# Designing a minibinder against a restriction enzyme R protein domain

The chemical problem at this site is to cover a surface that mixes acidic side chains, aromatic and aliphatic patches, and exposed strand backbone. The target is a type I restriction enzyme R protein N-terminal domain-containing protein from Peptostreptococcus, possibly just one domain of it. Every structure and binding effect described here is computed, not measured.

Target sequence: MSKELVKDRVVEYLIQELNVPEDMIEIDTPLDEYEEGVEGILDITVVAEDEDGCLLPLMVIKCIDDDIELDQSVVDANIDELELIDDTTHVGRMILTNGDQMMYTDWNGTEVDEDSDLPNYEKMLEEYKATEKEYLDYVAEHPEYEDEHEH

Starting 78-residue binder: RRFFRLPSDLTEEEIEELAEELLERNAERISSKSGGIDFEEVARRFLKRRLRNYPPAYVERIERKMRYRLFYRRPFSQ

In silico complex, binder last:
């Protein structure tokens, strides 16, 4: 119940404050969709559609019950799962939250407006495009990876 | 087609050494809001995972962007 309430609050925030299109928010997505055989469920995933129509993860949010204070012991209890999520999806932006407090990690260096805590959807898309360009430029300079860049 | 991957051939020892070097270069961005949480350890774990999946030269292109933060904020409250 409390975790489901947290999920509802986060979804409302994504739509209302970060301008995420409702159809770009996934709930309870199995990790198996990203890598066959990997166990786990993504509580909330913000996605974007690429040029080929494939959905790509932009942000993953792990929710815990709203009565659990977010401290070191809670981080320790969740860190292995967060690592698995990042290793499986390579999303780069993750949140651990009880609906009131959050731990935010961002590997992609997404720009955030002054006085804002989180990037909005437009900023996440801008960063994705920049990261994709860097990846494609790297692959072009290193032909030994040609067969692997299709993912 | 959900993510980019460029498998690395680094040894575990090389990963450890490079991860520590990158953490030192980015210490300012990692420790800005501690809240009693060891963000350096969080960043170390994720960075080591990334170095297994990306060559060092590629990681260096993007590592200047790393951010690890704790917010005691109520952005999800109504």
């Amino acid at each position: 119940m409390s975790k489901e309430l947290v999920k509802d609050r986060v979804v409302e925030y994504l739509i209302q404050e970060l301008n995420v299109p409702e159809d770009m928010i996934e709930i309870d997505t199995p990790l198996d969709e990203y890598e066959e055989g990997v166990e786990g469920i993504l509580d909330i995933t913000v996605v974007a559609e690429d040029e080929d129509g494939c959905l790509l993860p932009l942000m993953v949010i792990k929710c815990i019950d709203d009565d659990i204070e977010l401290d070191q012991s809670v981080v320790d209890a969740n860190i292995d799962e967060l690592e698995l999520i990042d290793d499986t999806t390579h999303v780069g932006r993750m949140i651990l939250t009880n609906g009131d407090q959050m731990m935010y990690t961002d590997w992609n260096g997404t720009e955030v407006d002054e006085d804002s805590d989180l990037p909005n959807y437009e900023k996440m898309l801008e960063e994705y495009k920049a990261t994709e360009k860097e990846y494609l430029d790297y692959v072009a300079e290193h032909p030994e990876y040609e067969d692997e860049h299709e993912h | 087609r959900r993510f980019f991957r460029l498998p690395s051939d680094l040894t575990e020892e090389e990963i450890e050494e490079l991860a520590e070097e990158l953490l030192e270069r980015n210490a300012e961005r990692i420790s800005s809001k501690s809240g009693g949480i060891d963000f350096e350890e969080v960043a170390r774990r994720f960075l080591k995972r990334r170095l297994r999946n990306y060559p060092p030269a590629y990681v260096e292109r993007i590592e200047r962007k790393m951010r690890y933060r704790l917010f005691y904020r109520r952005p999800f409250s109504q």

Each mutant is made from the incumbent, the best binder so far, and compared with it.

## 1. R61A

The predicted outcome of R61A for engagement of the target is essentially no change. The arginine in helix 3 lies against target Y138 and pairs with E141, while alanine makes no lasting contact. That pair seems dispensable, although a new bridge from binder R5 to target D87 may compensate. The starting design remains the incumbent.

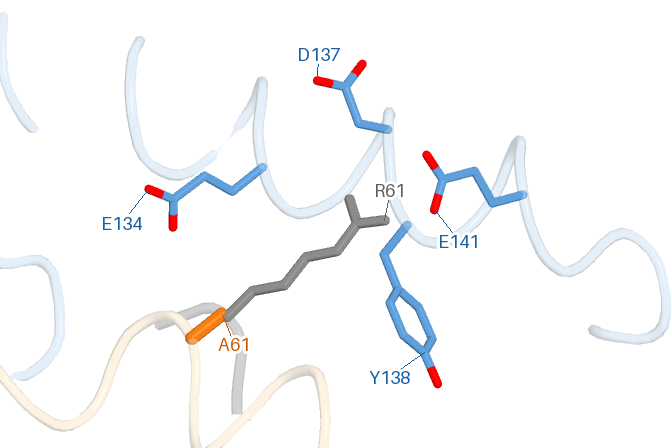
R61A near target Y138 and E141, with the old side chain gray, the new one orange and target residues blue. Only one of the repeated predictions is pictured each time, with dashes for its possible hydrogen bonds; only those that persist from model to model count as bonds in the text.

## 2. P55I

With P55I, predicted binding holds. Isoleucine rests on target Y138 and Y145 just as the loop proline does, suggesting that either nonpolar side chain suits these rings. Binder P7 loses its backbone hydrogen bond to target Y145, and the mutation is not kept.

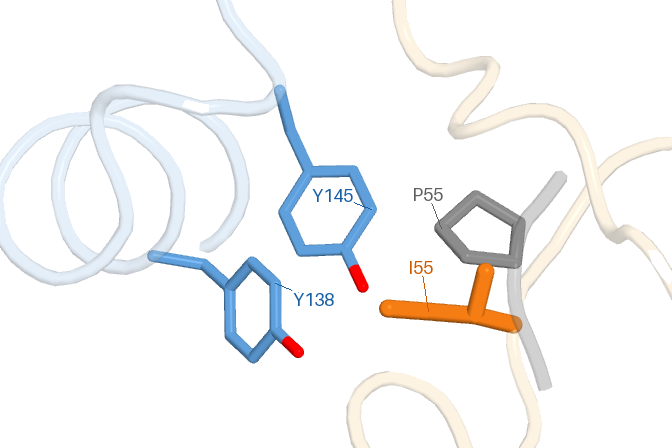
P55I beside target Y138 and Y145.

## 3. R45E, F46L, A57R and R69K

Carrying R45E, F46L, A57R and R69K, the binder is expected to attach far less firmly. No reliable pose emerges, so only the old contacts offer clues. In helix 2, R45 pairs with target D80 and E83, which would repel glutamate, and F46 covers target I79, L82 and M94, which leucine may fill less well. Binder A57 only grazes target Y138, and R69 binds target Y104 through backbone. No single mutation can be blamed, and all are dropped.

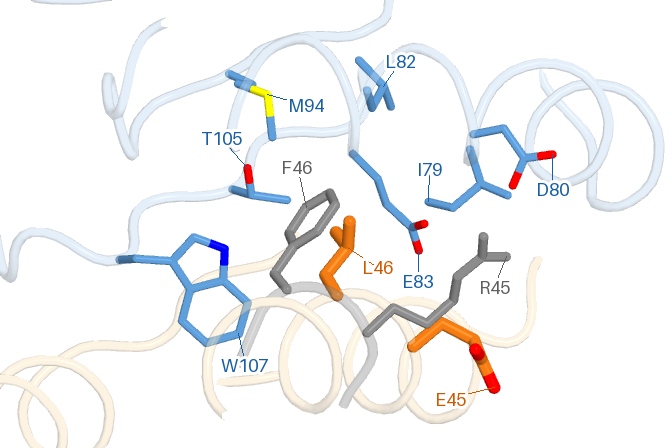
F46L and R45E with target I79, D80, L82, E83 and M94.

## 4. R69Y

R69Y leaves modelled engagement about where it was. This strand position trades its backbone hydrogen bond with target Y104 for packing against T105. Binder F3 gains contacts while F4 leaves target Y135, so gains and losses may cancel. The incumbent stays.

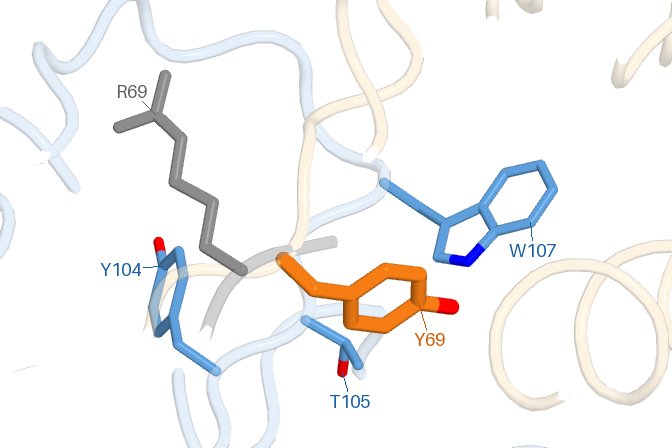
R69Y near target Y104, T105 and W107.

## 5. R69A

For R69A, the computed consequence is that binding holds. Alanine keeps the backbone bond to target Y104, though binder R74 loses its bridge to target D100. With both tyrosine and alanine tolerated, the side chain here seems to matter little. The incumbent is unchanged.

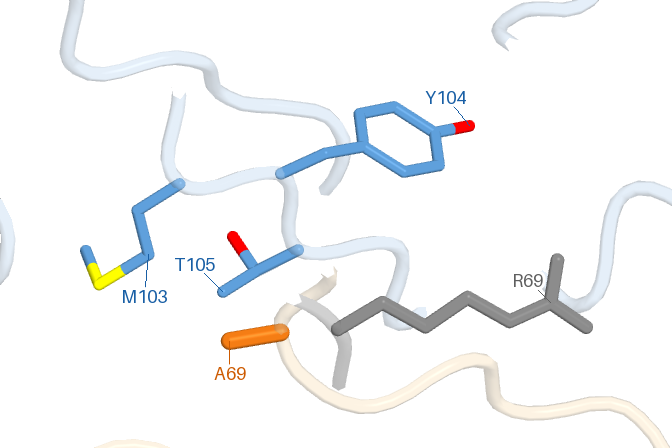
R69A alongside target M103, Y104 and T105.

## 6. R73I

Carrying R73I, the binder is predicted to attach more firmly. The strand residue gives up a salt bridge with target D117 and settles against M102. Isoleucine favors strand geometry and offers methionine a nonpolar partner, which may outweigh the lost charge pair. Binder R5 also gains a bridge to target D87. This mutant becomes the incumbent.

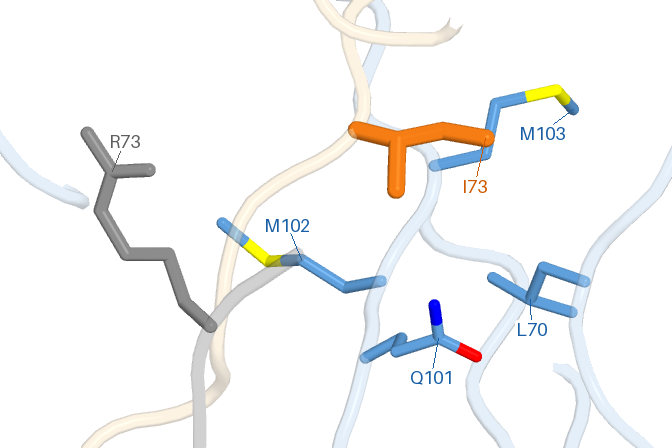
R73I near target Q101, M102 and M103, with the old binder laid onto the new pose.

## 7. P55S

The predicted outcome of P55S is a large loss of engagement. Serine hydrogen-bonds to target Y138 and Y145 but no longer packs against Y138. Since isoleucine was tolerated in the starting design, the likely cause is lost nonpolar surface rather than lost proline rigidity. Proline stays.

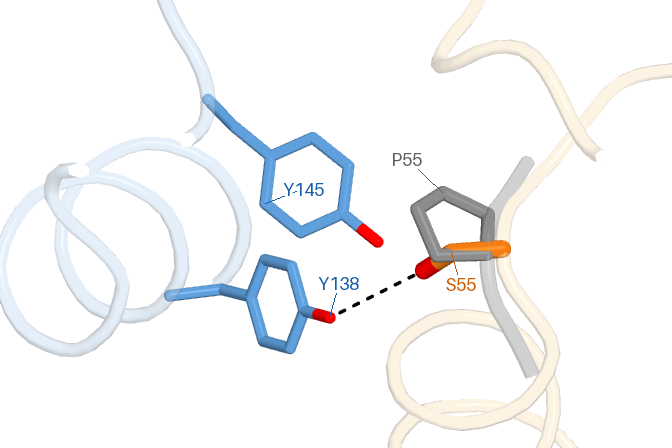
P55S with target Y138 and Y145.

## 8. L6F, R61S, Y72F and S77A

With L6F, R61S, Y72F and S77A, modelled binding worsens. Binder F6 keeps leucine's partners, target Y135, Y138, V139 and Y145, while S61 gives up target Y138 and E141. Binder F72 gains a backbone bond to target Y104 and packing around V112, and A77 reaches target Y13. The pose shifts, and the contacts do not identify a culprit. None of these mutations is kept.

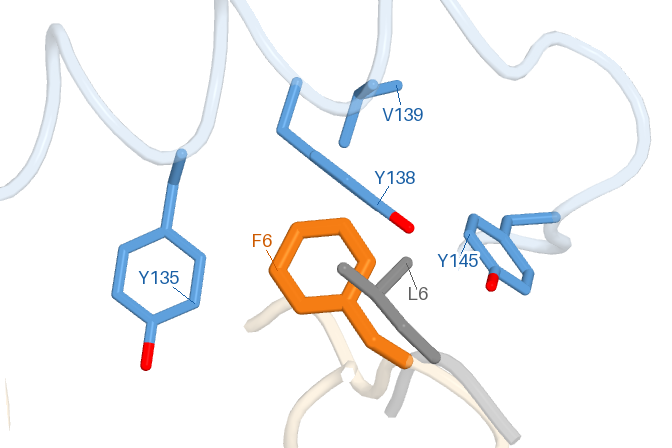
L6F among target Y135, Y138, V139 and Y145.

## 9. L47M, Y58N, R69S and L70I

Carrying L47M, Y58N, R69S and L70I, the binder is expected to hold on much less firmly. Methionine preserves the contact with target W107, and binder positions 69 and 70 contribute little before or after. Asparagine, however, abandons the packing of helix 3 against target Y135 and Y138. That makes Y58N a plausible but unisolated cause, since binder R2 and R5 also lose salt bridges. The incumbent stands.

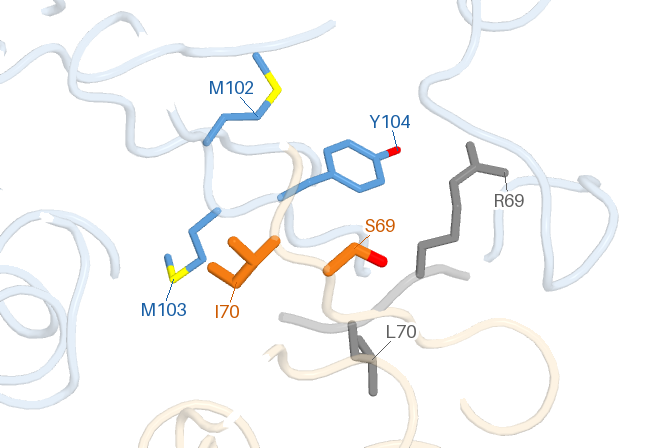
R69S and L70I near target M102, M103 and Y104, with the old binder laid onto the new pose.

## 10. M66Y

M66Y makes no appreciable difference to predicted engagement. In the incumbent, this helix 3 methionine has no stable target partner, and tyrosine merely brushes target G109. The ring apparently finds little to cover, and it is not adopted.

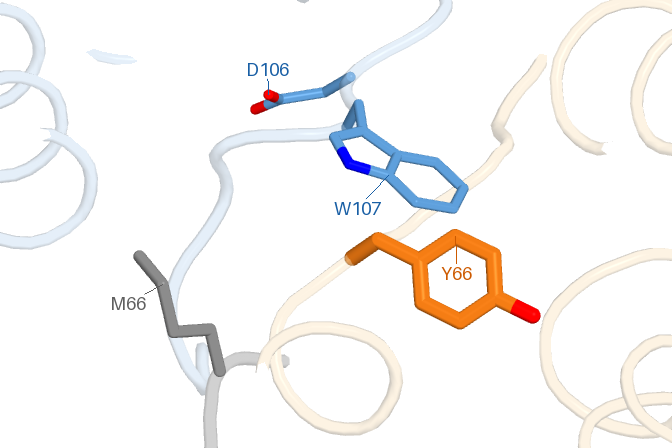
M66Y near target D106 and W107, with the old binder laid onto the new pose.

## 11. L6I, I37P, R50Q and Y72D

For L6I, I37P, R50Q and Y72D, the computed consequence is much weaker binding, with no trustworthy pose. In the incumbent, L6 sits among target Y135, Y138, V139 and Y145, and I37 touches target D71 and V75. Binder R50 pairs with target D86 and lies on W107, while Y72 only skims target M102. Removing a positive charge and adding a negative one plausibly hurts on this acidic surface, but the reshaped loop residues could also contribute. All are discarded.

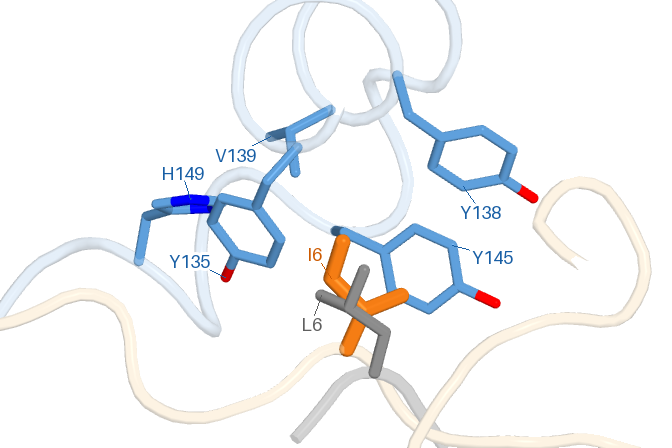
L6I near target Y135, Y138, V139 and Y145, with the mutant laid onto the earlier design's pose.

## 12. M66E

Carrying M66E, the binder is predicted to attach about as firmly as before. Glutamate only grazes target T110 and E111, where methionine had no steady partner. Binder F71 gains target W107 as R50 loses it, and I73 leaves target M102. Tolerance of both acid and aromatic suggests a peripheral position. Methionine stays.

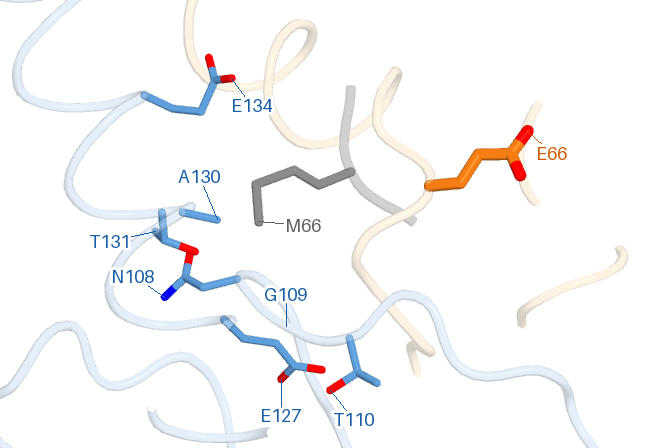
M66E near target N108, G109, T110 and E134.

## 13. S8M

The modelled outcome of S8M is a loss of engagement. The loop serine lightly touches target Y145, and methionine finds no lasting partner. Elsewhere, binder Y68 leaves target W107. These contacts do not clearly explain the decline, and serine is retained.

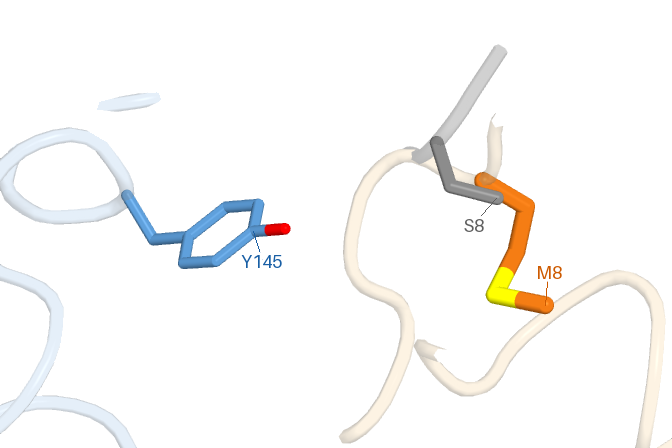
S8M beside target Y145.

## 14. R5H

With R5H, predicted binding worsens. The loop arginine bridges target E35 and D87, whereas histidine packs against target H90 and forms a backbone hydrogen bond to H149. Binder Y54 also loses its hydrogen bond to target H90. Shorter and mostly neutral, histidine is probably a poor substitute between these acids. The incumbent stays.

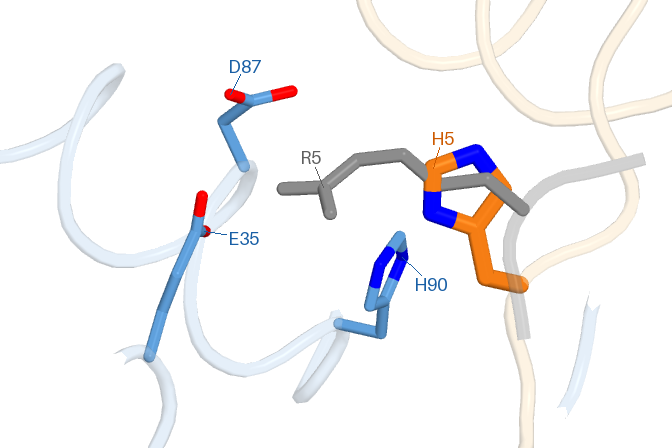
R5H with target E35, D87 and H90.

## 15. F4G, R5K, L47I and P75G

Carrying F4G, R5K, L47I and P75G, the binder is expected to attach more firmly. Binder G4 sheds packing on target H149 but keeps the backbone bond to Y135. Lysine loses target E35, retains the D87 bridge and touches H90, while isoleucine loosens the contact with target W107. Binder G75 hydrogen-bonds to the backbone of target D100, which proline scarcely touches. Glycine's flexibility and free amide may allow this pairing, but no mutation is tested alone. All four enter the new incumbent.

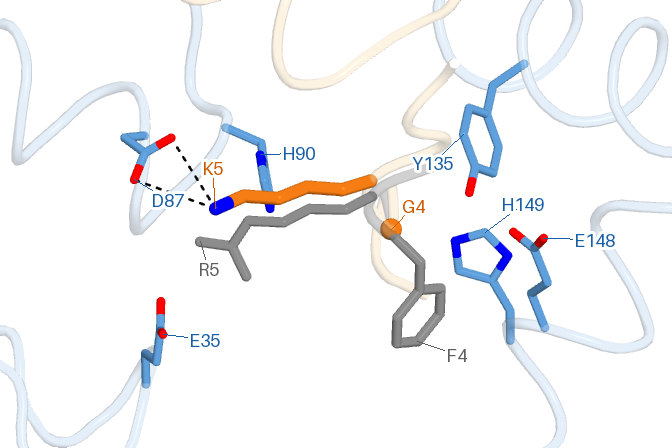
R5K and F4G near target E35, D87, H90, Y135 and H149.

## 16. R2W, Y54F, L70F and F76M

The predicted outcome of R2W, Y54F, L70F and F76M is weaker engagement. Tryptophan gains target Y34, while F54 lacks the hydroxyl that bonds to target H90. Binder position 70 moves from target T105 and W107 to target L70 and Q101. Binder M76 keeps target Y13 and adds R9 and V10, but loses T97, the G99 to M102 stretch and the D100 backbone bond. Losing that aromatic anchor may matter most, though the effects are not separable. The incumbent stands.

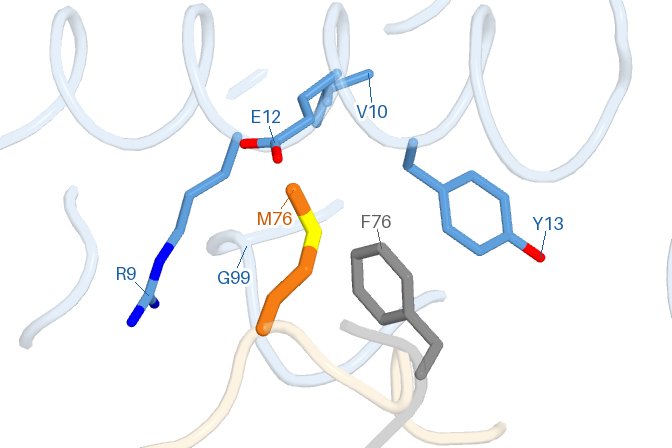
F76M near target R9, V10, Y13 and G99, with the old binder laid onto the new pose.

## What this target wants

The best design is mutant 15, carrying F4G, R5K, L47I, R73I and P75G. It is predicted to bind far better than the start, with a confidently modelled interface.

Final sequence: RRFGKLPSDLTEEEIEELAEELLERNAERISSKSGGIDFEEVARRFIKRRLRNYPPAYVERIERKMRYRLFYIRGFSQ

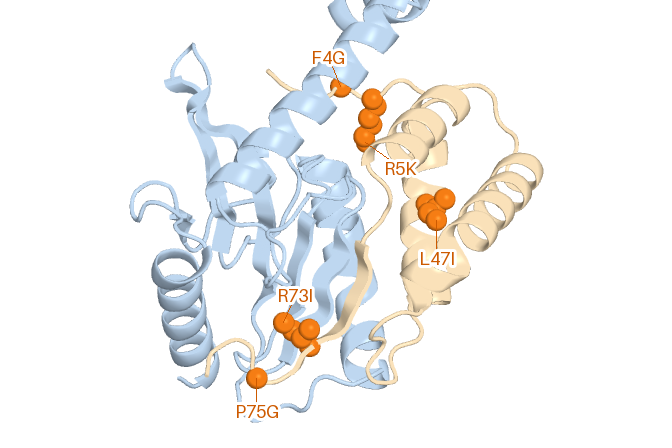
The final complex, with the target pale blue, the binder pale orange and side chains that differ from the start as orange spheres.

The predictions favor nonpolar cover for target Y135, Y138 and Y145, supplied by binder L6, P55 and Y58. Position 55 accepts proline or isoleucine, but serine should be avoided.

They also favor positive charge facing the target's acids: arginine or lysine at binder position 5 for D87, and binder R45, R49 and R50 for target D80, E83 and D86. Beside these, binder F46 covers target I79, L82, M94 and W107. Histidine at position 5 is disfavored, as are the combinations that remove R45 or R50.

Along the target's strand, the final model pairs binder R69, F71, I73 and G75 with target D106, Y104, M102 and D100, a register shifted from the start. Here the predictions favor isoleucine at binder position 73 and, less certainly, glycine at 75 and phenylalanine at 76. Binder positions 61, 66 and 69 look permissive in the backgrounds tested, whereas methionine at position 8 is best avoided.